The target is CRISPR-associated protein Cas1 from Gammaproteobacteria.

Target sequence: MGNKALNYGYAILTSYIWNALLNAGLEPYCGFLHTTRAGKPSLVLDIMEEYRAWVVDRTVIKLRTQLNGKSDLTPAIKKKIITDIHKTFNTKYHYRKRKMRLESILQRQVYHLAGYFSADKKYKSYRFRW

Starting antibody Fv, with each chain numbered sequentially: VH: QVQLVQSGAEVKKPGSSVKVSCKASGYIPLDPATSWVRQAPGQGLEWMGRIDTLLDTTNYAQKFQGRVTITADKSTSTAYMELSSLRSEDTAVYYCARGLGLSSPKGLFKYWGQGTTVTVSS VL: QSVLTQPPSASGTPGQRVTISCSGSSSDIEDADINWYQQLPGTAPKLLIYDNDDRPRGVPDRFSGSKSGTSASLAISGLQSEDEADYYCAASNDSLNTAVFGGGIKLTVL

In silico complex, binder last:
């Protein structure tokens, strides 16, 4: 049950990241952004690692007693997961010197990444060397 | 990208009701909330209410409580706004709108329908 | 209830910087996020600025937003004739589960 709830939460998180990438004009599955070939990197997966613990893992832990004794997610449990993740993204957090909604933070980080890959000289100095 | 297409113009008598549709197309992994905003001739924008089909909630501006009903059909990606007990001051352009992000607050609208003119006259 | 106040009109000349204001209570301005819309005659509103100072793709960088205390501002630098339009601020208040628009301001480019 816990692994199914985590996977469901990660799918929701993927939707938020996908939307932010598309708003910034980036291709979510494009390999052109990385030169490291230990595997096929996904920009979505790289960004997900920054958010997964706070957004998804915390939600699943909060709901763990409702997940016990079940082999599948009920529609009610799925709705609770979506609702909590949605609320987290609409909650304000500190970002640099101010507070803003987490979805806005995600979008700004994705815009910053998009500027990094647009051949701006300042962004070229931060390329991955992996 | 998201497109919002609204139903056509309507002419109504005082005391009747109008129901305006708003069909969304384009890829959205989650179904964000749809809001309704109207604009009387020569006047400003006025928020009427919204429906959030993810959270199963509706919210209405106090001015329209009891006269407005906002509904949605997830299978067709269509929202509806019904305004009853129409008066001449309800003559306006009615817009549907959706937010930029998936958790967008109620006052943030990136995508707008083309507008539906509703004329209430005797 | 929630009220956002904008002056009814403003004007400027081409190339000038113009600032358009929006004021209200602490819950409508200070504690909320302010969004700005441009409306050209006969068209639907267009989002210019969201979350006080963020600009969506495709909006020129001569449009900028700011917020201080119970006042929010939209600045337009390098004013152009096509900037002649109505401008609205909007706020959402999660405590009231509502949104509200300001009364709008007609910008004339002389």
């Amino acid at each position: 049950m816990g692994n199914k709830a985590l996977n469901y939460g990660y799918a929701i998180l993927t939707s938020y990241i996908w939307n932010a990438l598309l708003n910034a004009g980036l291709e979510p599955y494009c390999g052109f952004l990385h030169t490291t070939r230990a595997g096929k990197p996904s920009l979505v997966l790289d960004i997900m690692e920054e958010y997964r613990a706070w957004v998804v893992d915390r939600t699943v832990i909060k709901l763990r007693t409702q997940l016990n004794g079940k082999s599948d997610l009920t529609p009610a449990i799925k709705k609770k997961i979506i609702t909590d993740i949605h609320k987290t993204f609409n909650t304000k957090y500190h970002y640099r010197k101010r507070k803003m909604r987490l979805e806005s933070i995600l979008q700004r980080q994705v815009y910053h990444l998009a500027g990094y890959f647009s051949a701006d000289k300042k962004y070229k100095s931060y390329r991955f060397r992996w | 990208q998201v497109q919002l297409v609204q139903s056509g113009a309507e002419v109504k008598k005082p005391g009747s009701s109008v129901k305006v549709s708003c069909k969304a197309s384009g890829y959205i992994p989650l179904d964000p909330a749809t809001s309704w905003v109207r604009q009387a001739p020569g006047q400003g924008l006025e928020w009427m209410g919204r429906i959030d089909t993810l959270l199963d909630t509706t919210n209405y501006a106090q001015k329209f409580q009891g006269r407005v009903t906002i509904t949605a059909d997830k299978s067709t990606s269509t929202a509806y706004m019904e305004l009853s007990s129409l008066r001449s001051e309800d003559t306006a352009v009615y817009y549907c709108a959706r937010g930029l992000g998936l958790s967008s607050p109620k006052g943030l609208f990136k995508y707008w329908g083309q507008g539906t003119t509703v004329t209430v006259s005797s | 209830q929630s009220v956002l106040t904008q002056p009814p009109s403003a004007s400027g000349t081409p190339g000038q910087r113009v600032t358009i204001s929006c004021s209200g209570s602490s819950s409508d301005i200070e504690d909320a996020d302010i969004n700005w819309y441009q409306q050209l005659p006969g068209t639907a509103p267009k989002l210019l600025i969201y979350d006080n100072d963020d600009r969506p793709r495709g909006v020129p960088d001569r449009f900028s937003g700011s917020k201080s205390g119970t006042s929010a501002s939209l600045a337009i630098s390098g004013l152009q004739s096509e900037d002649e339009a109505d401008y609205y601020c909007a706020a959402s208040n999660d405590s009231l589960n509502t949104a509200v628009f300001g009364g709008g301001i007609k910008l004339t480019v002389l």

All structures and binding changes described here are computational predictions, not experimental observations.

The first candidate carries heavy-chain F109I, which is predicted to leave the interaction with the target essentially unchanged. Neither phenylalanine nor isoleucine makes a persistent target contact at this CDR-H3 position. Elsewhere, the backbone of heavy-chain Leu55 gains a hydrogen bond to target Lys79, while heavy-chain Leu30 loses contact with target Tyr16. The aromatic ring appears dispensable here, and the starting design remains the parent.

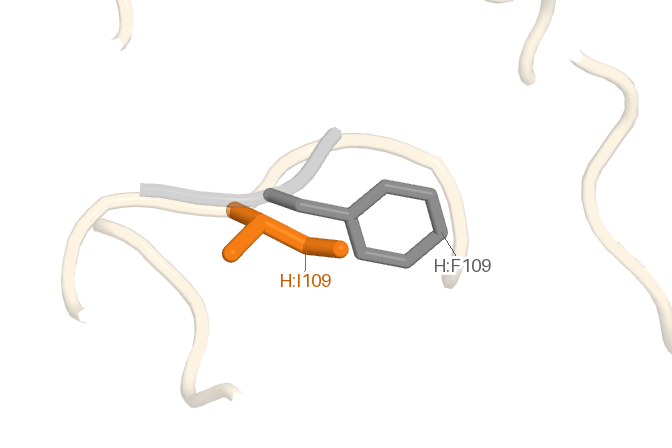
Heavy-chain F109I, with the old side chain in gray and the new one in orange; target residues, blue in other close-ups, are too distant to be drawn. These views use one predicted model apiece and draw its polar contacts as dashes; some don't hold up in repeat predictions, and the text doesn't count them.

For heavy-chain G99A, the prediction is no appreciable change in binding. This residue at the start of CDR-H3 has no sustained contact with the target as glycine or alanine. Target Asn23 gains hydrogen bonds with heavy-chain Tyr111 and with the backbone of heavy-chain Leu100, which also rests against it. However, heavy-chain Leu30 releases target Tyr16, and heavy-chain Asp56 loses its salt bridge to target Lys79. These changes may offset one another, and the mutation is not retained.

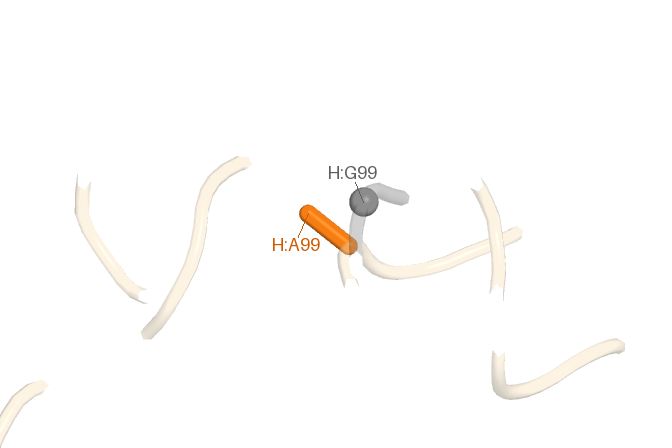
Heavy-chain G99A, with no target residue near enough to be drawn.

Introduced into the parent, heavy-chain S103Q greatly loosens predicted binding. In CDR-H3, Ser103 nestles among target Tyr16, His86, Phe89 and Asn90, and hydrogen-bonds to target Glu103 through both its backbone and its hydroxyl. The glutamine candidate yields no reliable model of the complex, so its contacts cannot be assigned. Glutamine is also polar but considerably longer, and probably overfills this enclosed site. The parent is kept.

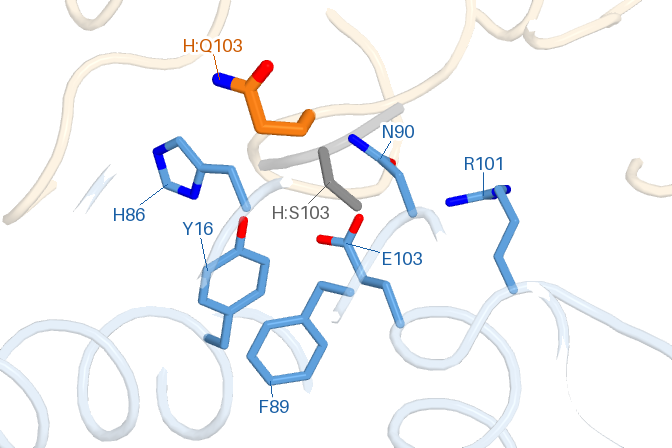
Heavy-chain S103Q among target Tyr16, His86, Phe89, Asn90, Arg101 and Glu103.

With heavy-chain Y111Q, computed binding is about flat. The tyrosine, at the end of CDR-H3, only grazes target Asn23, and glutamine makes no lasting target contact. The backbone of heavy-chain Leu100 gains a hydrogen bond to target Asn23, without evident benefit. So marginal a tyrosine contact seems to cost little when removed, and the parent is unchanged.

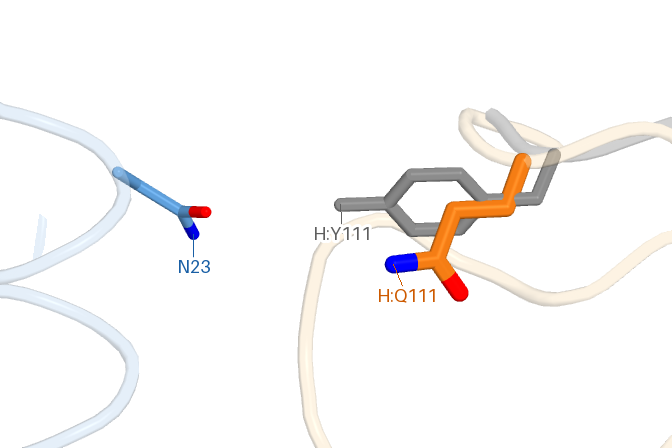
Heavy-chain Y111Q beside target Asn23.

Modelled binding after heavy-chain P105N deteriorates sharply. In the parent, this CDR-H3 proline lies against target Arg101, whereas the asparagine candidate cannot be placed on the target with confidence. Proline offers a compact nonpolar surface, and its ring restricts backbone rotation. Asparagine does neither, so the mutation may sacrifice both the contact and the loop shape that presents nearby heavy-chain Ser103. It is not carried forward.

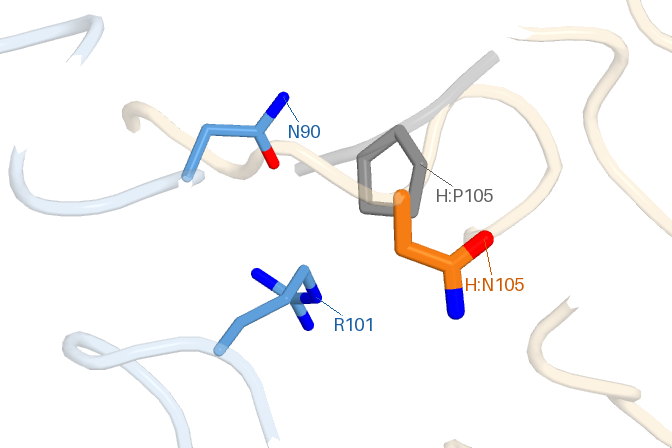
Heavy-chain P105N superimposed on the parent's pose, with target Asn90 and Arg101.

When heavy-chain P105E is made, predicted binding goes down steeply. A glutamate might in principle pair with target Arg101, which the proline contacts, but no dependable bound arrangement emerges. A neutral amide and an acid fare similarly here, suggesting that the position depends on proline's shape and backbone constraint, and that complementary charge is no substitute. The parent keeps its proline.

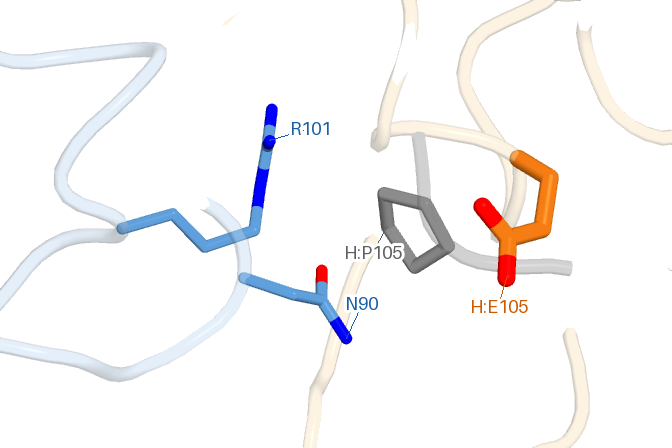
Heavy-chain P105E near target Asn90 and Arg101.

Light-chain D51P is predicted to weaken the interaction with the target severely. In CDR-L2, Asp51 forms a salt bridge with target Arg101 and a hydrogen bond with target Ser104. The proline side chain can supply neither, and the candidate's binding mode is unresolved. Loss of the carboxylate is a plausible cause, although proline may also distort the loop, and this mutation cannot separate the two effects. The candidate is set aside.

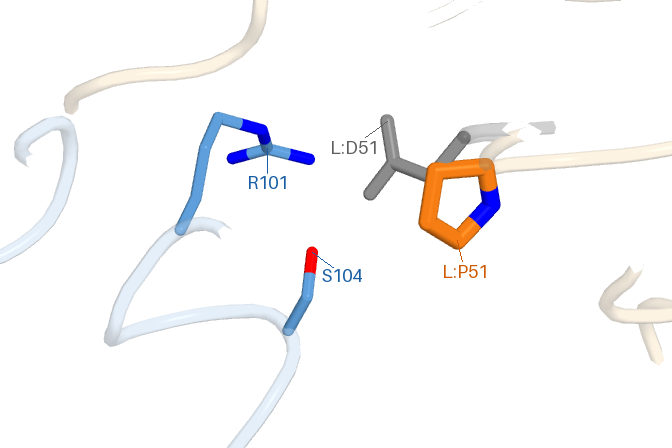
Light-chain D51P overlaid on the parent's pose, with target Arg101 and Ser104.

For heavy-chain S103W, the prediction is a large loss of binding. A bulky indole replaces the small hydroxyl that bonds to target Glu103, in a site lined by target Tyr16, His86, Phe89 and Asn90. Aromatic neighbors might seem to suit tryptophan, but no trustworthy complex is obtained. Together with the glutamine result, this suggests that space is limiting, whether the larger side chain is polar or aromatic. Serine is retained.

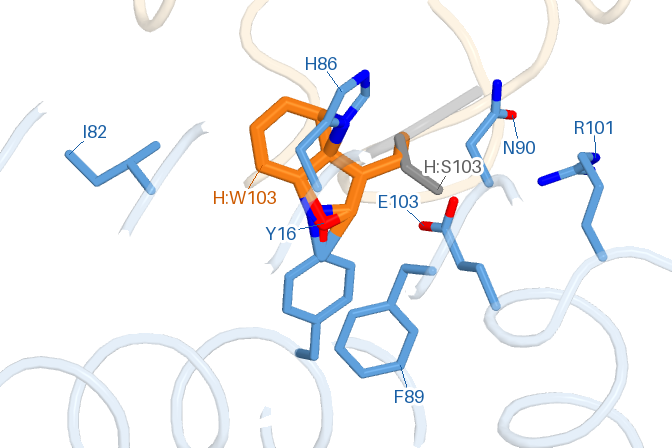
Heavy-chain S103W among target Tyr16, Ile82, His86, Phe89, Asn90, Arg101 and Glu103.

Engineered into the parent, light-chain R57V roughly preserves modelled binding. The CDR-L2 arginine touches target Ala24 and hydrogen-bonds to its backbone, whereas valine leans against target Tyr111. Target Asn23 also gains hydrogen bonds with the heavy-chain Leu100 backbone and with heavy-chain Tyr111. The new contacts may compensate for the old, and a positive charge does not seem necessary here. The parent stays as it is.

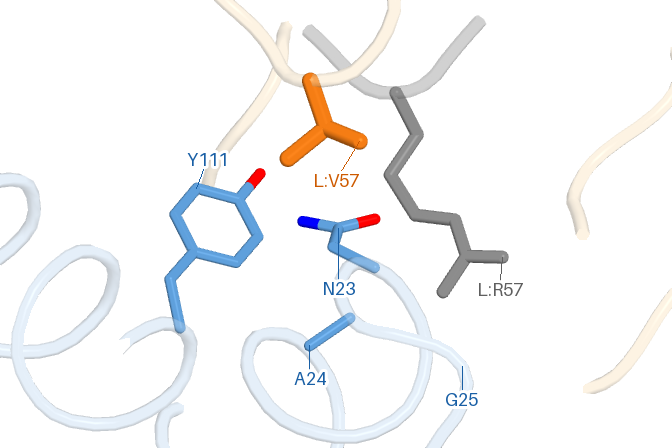
Light-chain R57V with target Asn23, Ala24, Gly25 and Tyr111.

With heavy-chain G99P, predicted binding is up. Proline, like glycine, has no stable target contact here, so the effect is probably indirect. Heavy-chain Leu100 settles against target Asn23 and bonds to it through its backbone, and heavy-chain Tyr111 also hydrogen-bonds to that residue. These are the gains seen with G99A, without the accompanying losses. Replacing flexible glycine with constrained proline may help hold CDR-H3 in its bound shape. This candidate becomes the parent.

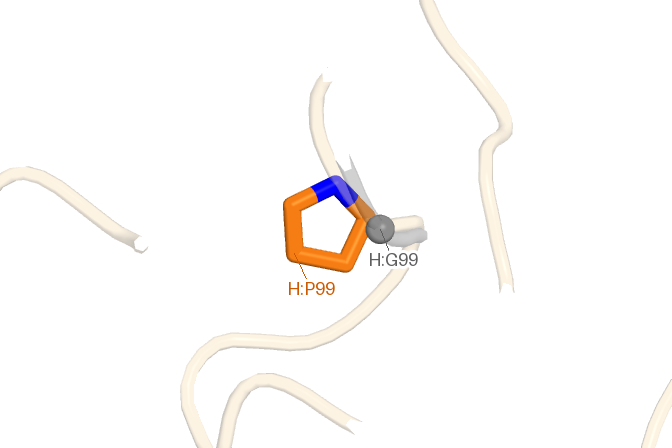
Heavy-chain G99P, with no target residue within drawing distance.

Computed binding after heavy-chain K106P improves. Neither residue at this CDR-H3 position engages the target persistently, but nearby heavy-chain Ser103 changes partners. Its side chain gives up target Glu103 and hydrogen-bonds to target Tyr16 and the backbone of target His86. Heavy-chain Leu30 meanwhile loses contact with target Tyr16. A proline directly after heavy-chain Pro105 may stiffen the loop and reseat the serine, and removing a positive charge could also help against this arginine-bearing surface. The new parent carries heavy-chain G99P/K106P.

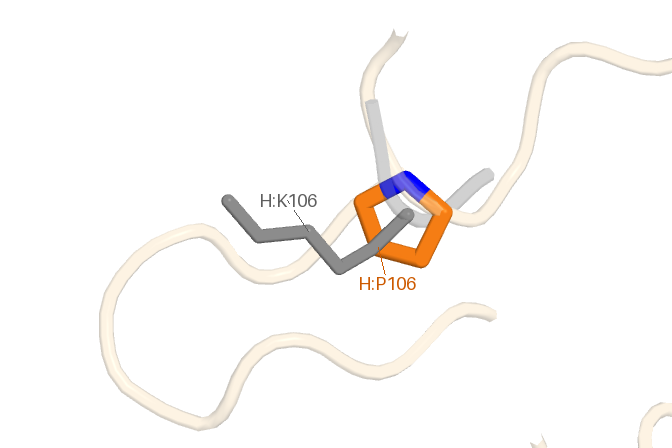
Heavy-chain K106P, with no target residue close enough to appear.

When light-chain R57L is made, expected binding stays about where it is. In the current parent, the arginine lies against target Ala24, Gly25 and Tyr111. Leucine keeps the contacts with target Ala24 and Tyr111 and adds a backbone hydrogen bond to the latter, while heavy-chain Leu55 loses its backbone bond to target Lys79. As with valine, a nonpolar side chain appears to serve about as well as arginine. The mutation is not adopted.

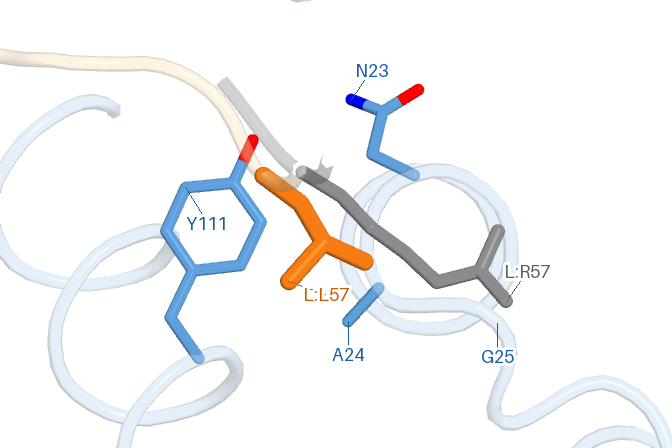
Light-chain R57L with target Asn23, Ala24, Gly25 and Tyr111.

Heavy-chain P99A is predicted to strengthen the interaction with the target. The position again lacks a steady contact before or after mutation. Heavy-chain Pro29 now meets target Trp18, and the heavy-chain Ser104 backbone hydrogen-bonds to target Glu103, while heavy-chain Leu102 loses contact with target Asn19. Alanine offers no predicted advantage over glycine in the starting design, yet here it surpasses proline, so its value depends on context. One interpretation is that, once heavy-chain Pro106 restrains the loop, alanine permits an adjustment that Pro99 hinders. This candidate becomes the parent.

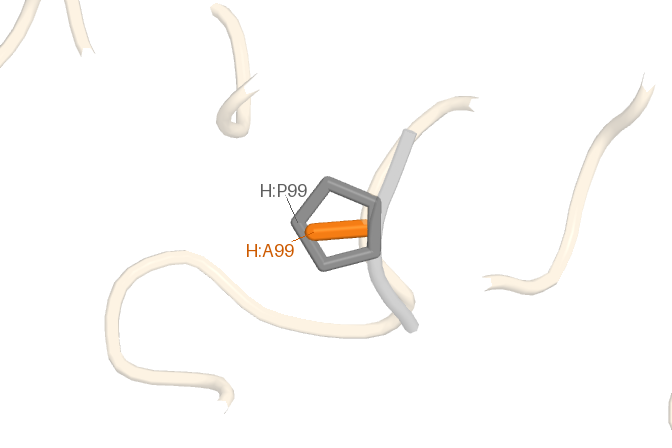
Heavy-chain P99A, with no target residue near enough to be shown.

For heavy-chain L102H, the prediction is a loss of binding. The CDR-H3 leucine sits against target Ser15 and Tyr16, with its backbone bonded to target Glu103. Histidine keeps the latter two interactions, hydrogen-bonds to target Ser15 and adds a backbone bond to target His86, but heavy-chain Pro29 parts from target Trp18. The added hydrogen bonds may not repay the cost of removing water from a polar ring and giving up leucine's nonpolar fit. Leucine is retained.

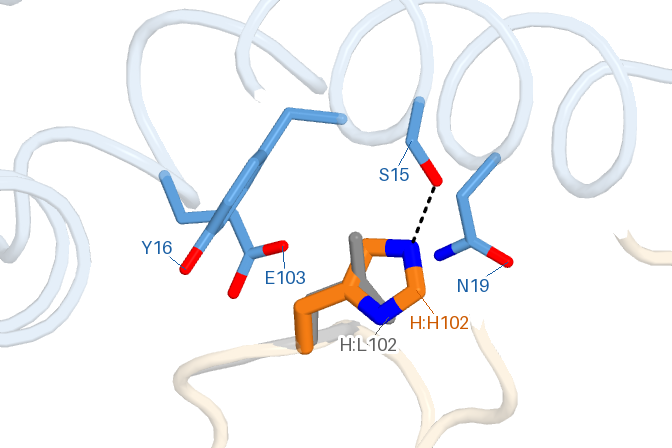
Heavy-chain L102H with target Ser15, Tyr16, Asn19 and Glu103.

Built into the parent, heavy-chain Y111T approximately preserves computed binding. The tyrosine now hydrogen-bonds to target Asn23, whereas the shorter threonine has no consistent target contact. That bond therefore seems to contribute little, in keeping with the tolerance of glutamine at this position. The parent is unchanged.

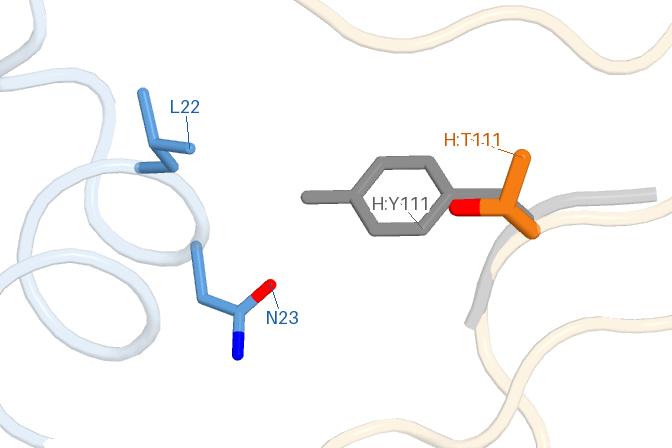
Heavy-chain Y111T near target Leu22 and Asn23.

Predicted binding after heavy-chain L108D deteriorates greatly. The CDR-H3 leucine only brushes target Arg101, and aspartate forms no stable contact despite its complementary charge. Heavy-chain Ser103 loses its hydrogen bonds to target Tyr16 and the target His86 backbone, and its side chain returns to target Glu103. Heavy-chain Leu102 exchanges contact with target Ser15 for target Asn19. These shifts suggest that leucine supports the loop's conformation in a way that a short, charged residue cannot. The mutation is discarded.

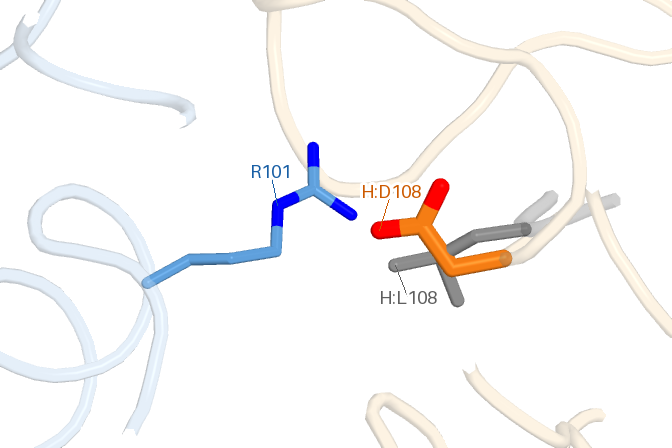
Heavy-chain L108D beside target Arg101.

The best design overall carries heavy-chain G99A/K106P relative to the start. It is predicted to bind far better than the starting antibody, and its interface is modelled with confidence.

Final sequence: VH: QVQLVQSGAEVKKPGSSVKVSCKASGYIPLDPATSWVRQAPGQGLEWMGRIDTLLDTTNYAQKFQGRVTITADKSTSTAYMELSSLRSEDTAVYYCARALGLSSPPGLFKYWGQGTTVTVSS VL: QSVLTQPPSASGTPGQRVTISCSGSSSDIEDADINWYQQLPGTAPKLLIYDNDDRPRGVPDRFSGSKSGTSASLAISGLQSEDEADYYCAASNDSLNTAVFGGGIKLTVL

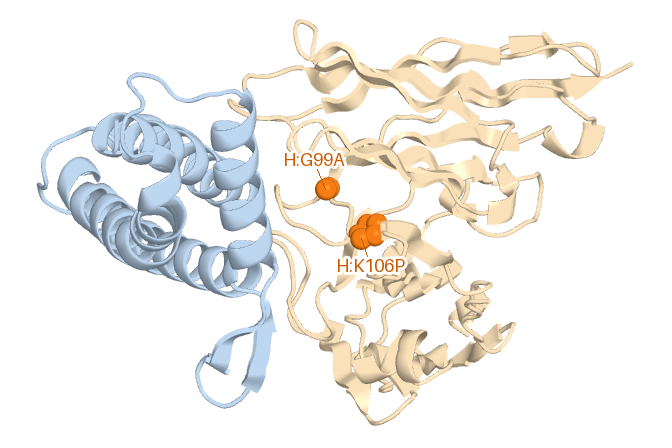
The whole final complex, with Cas1 in pale blue, the antibody in pale orange and the heavy-chain G99A/K106P side chains as orange spheres.

Against this largely helical surface, the predictions favor an interface centered on CDR-H3. Heavy-chain position 103 calls for a small residue, with serine bonding to target Tyr16 and the target His86 backbone. Nonpolar heavy-chain Leu102 suits target Ser15 and Tyr16, and heavy-chain Pro105 suits target Arg101, while the loop's backbone bonds to target Asn19, Asn23 and Glu103. Residues with little direct contact also matter, probably by shaping the loop: the favored heavy-chain combination is Pro106, Leu108 and, with Pro106 present, Ala99.

Around this center, light-chain Asp51 pairs with target Arg101 and is best left in place. Light-chain Asp33, Asp53 and Asp54 pair with target Lys92, Arg98 and Arg108, respectively, and heavy-chain Tyr27, Pro29, Leu30, Leu54 and Leu55 supply nonpolar packing, although these positions are untested by mutation. Heavy-chain positions 109 and 111 and light-chain position 57 tolerate the replacements examined. The predictions disfavor enlarging heavy-chain Ser103, placing polar or charged residues at heavy-chain positions 102, 105 or 108, and exchanging light-chain Asp51 for proline.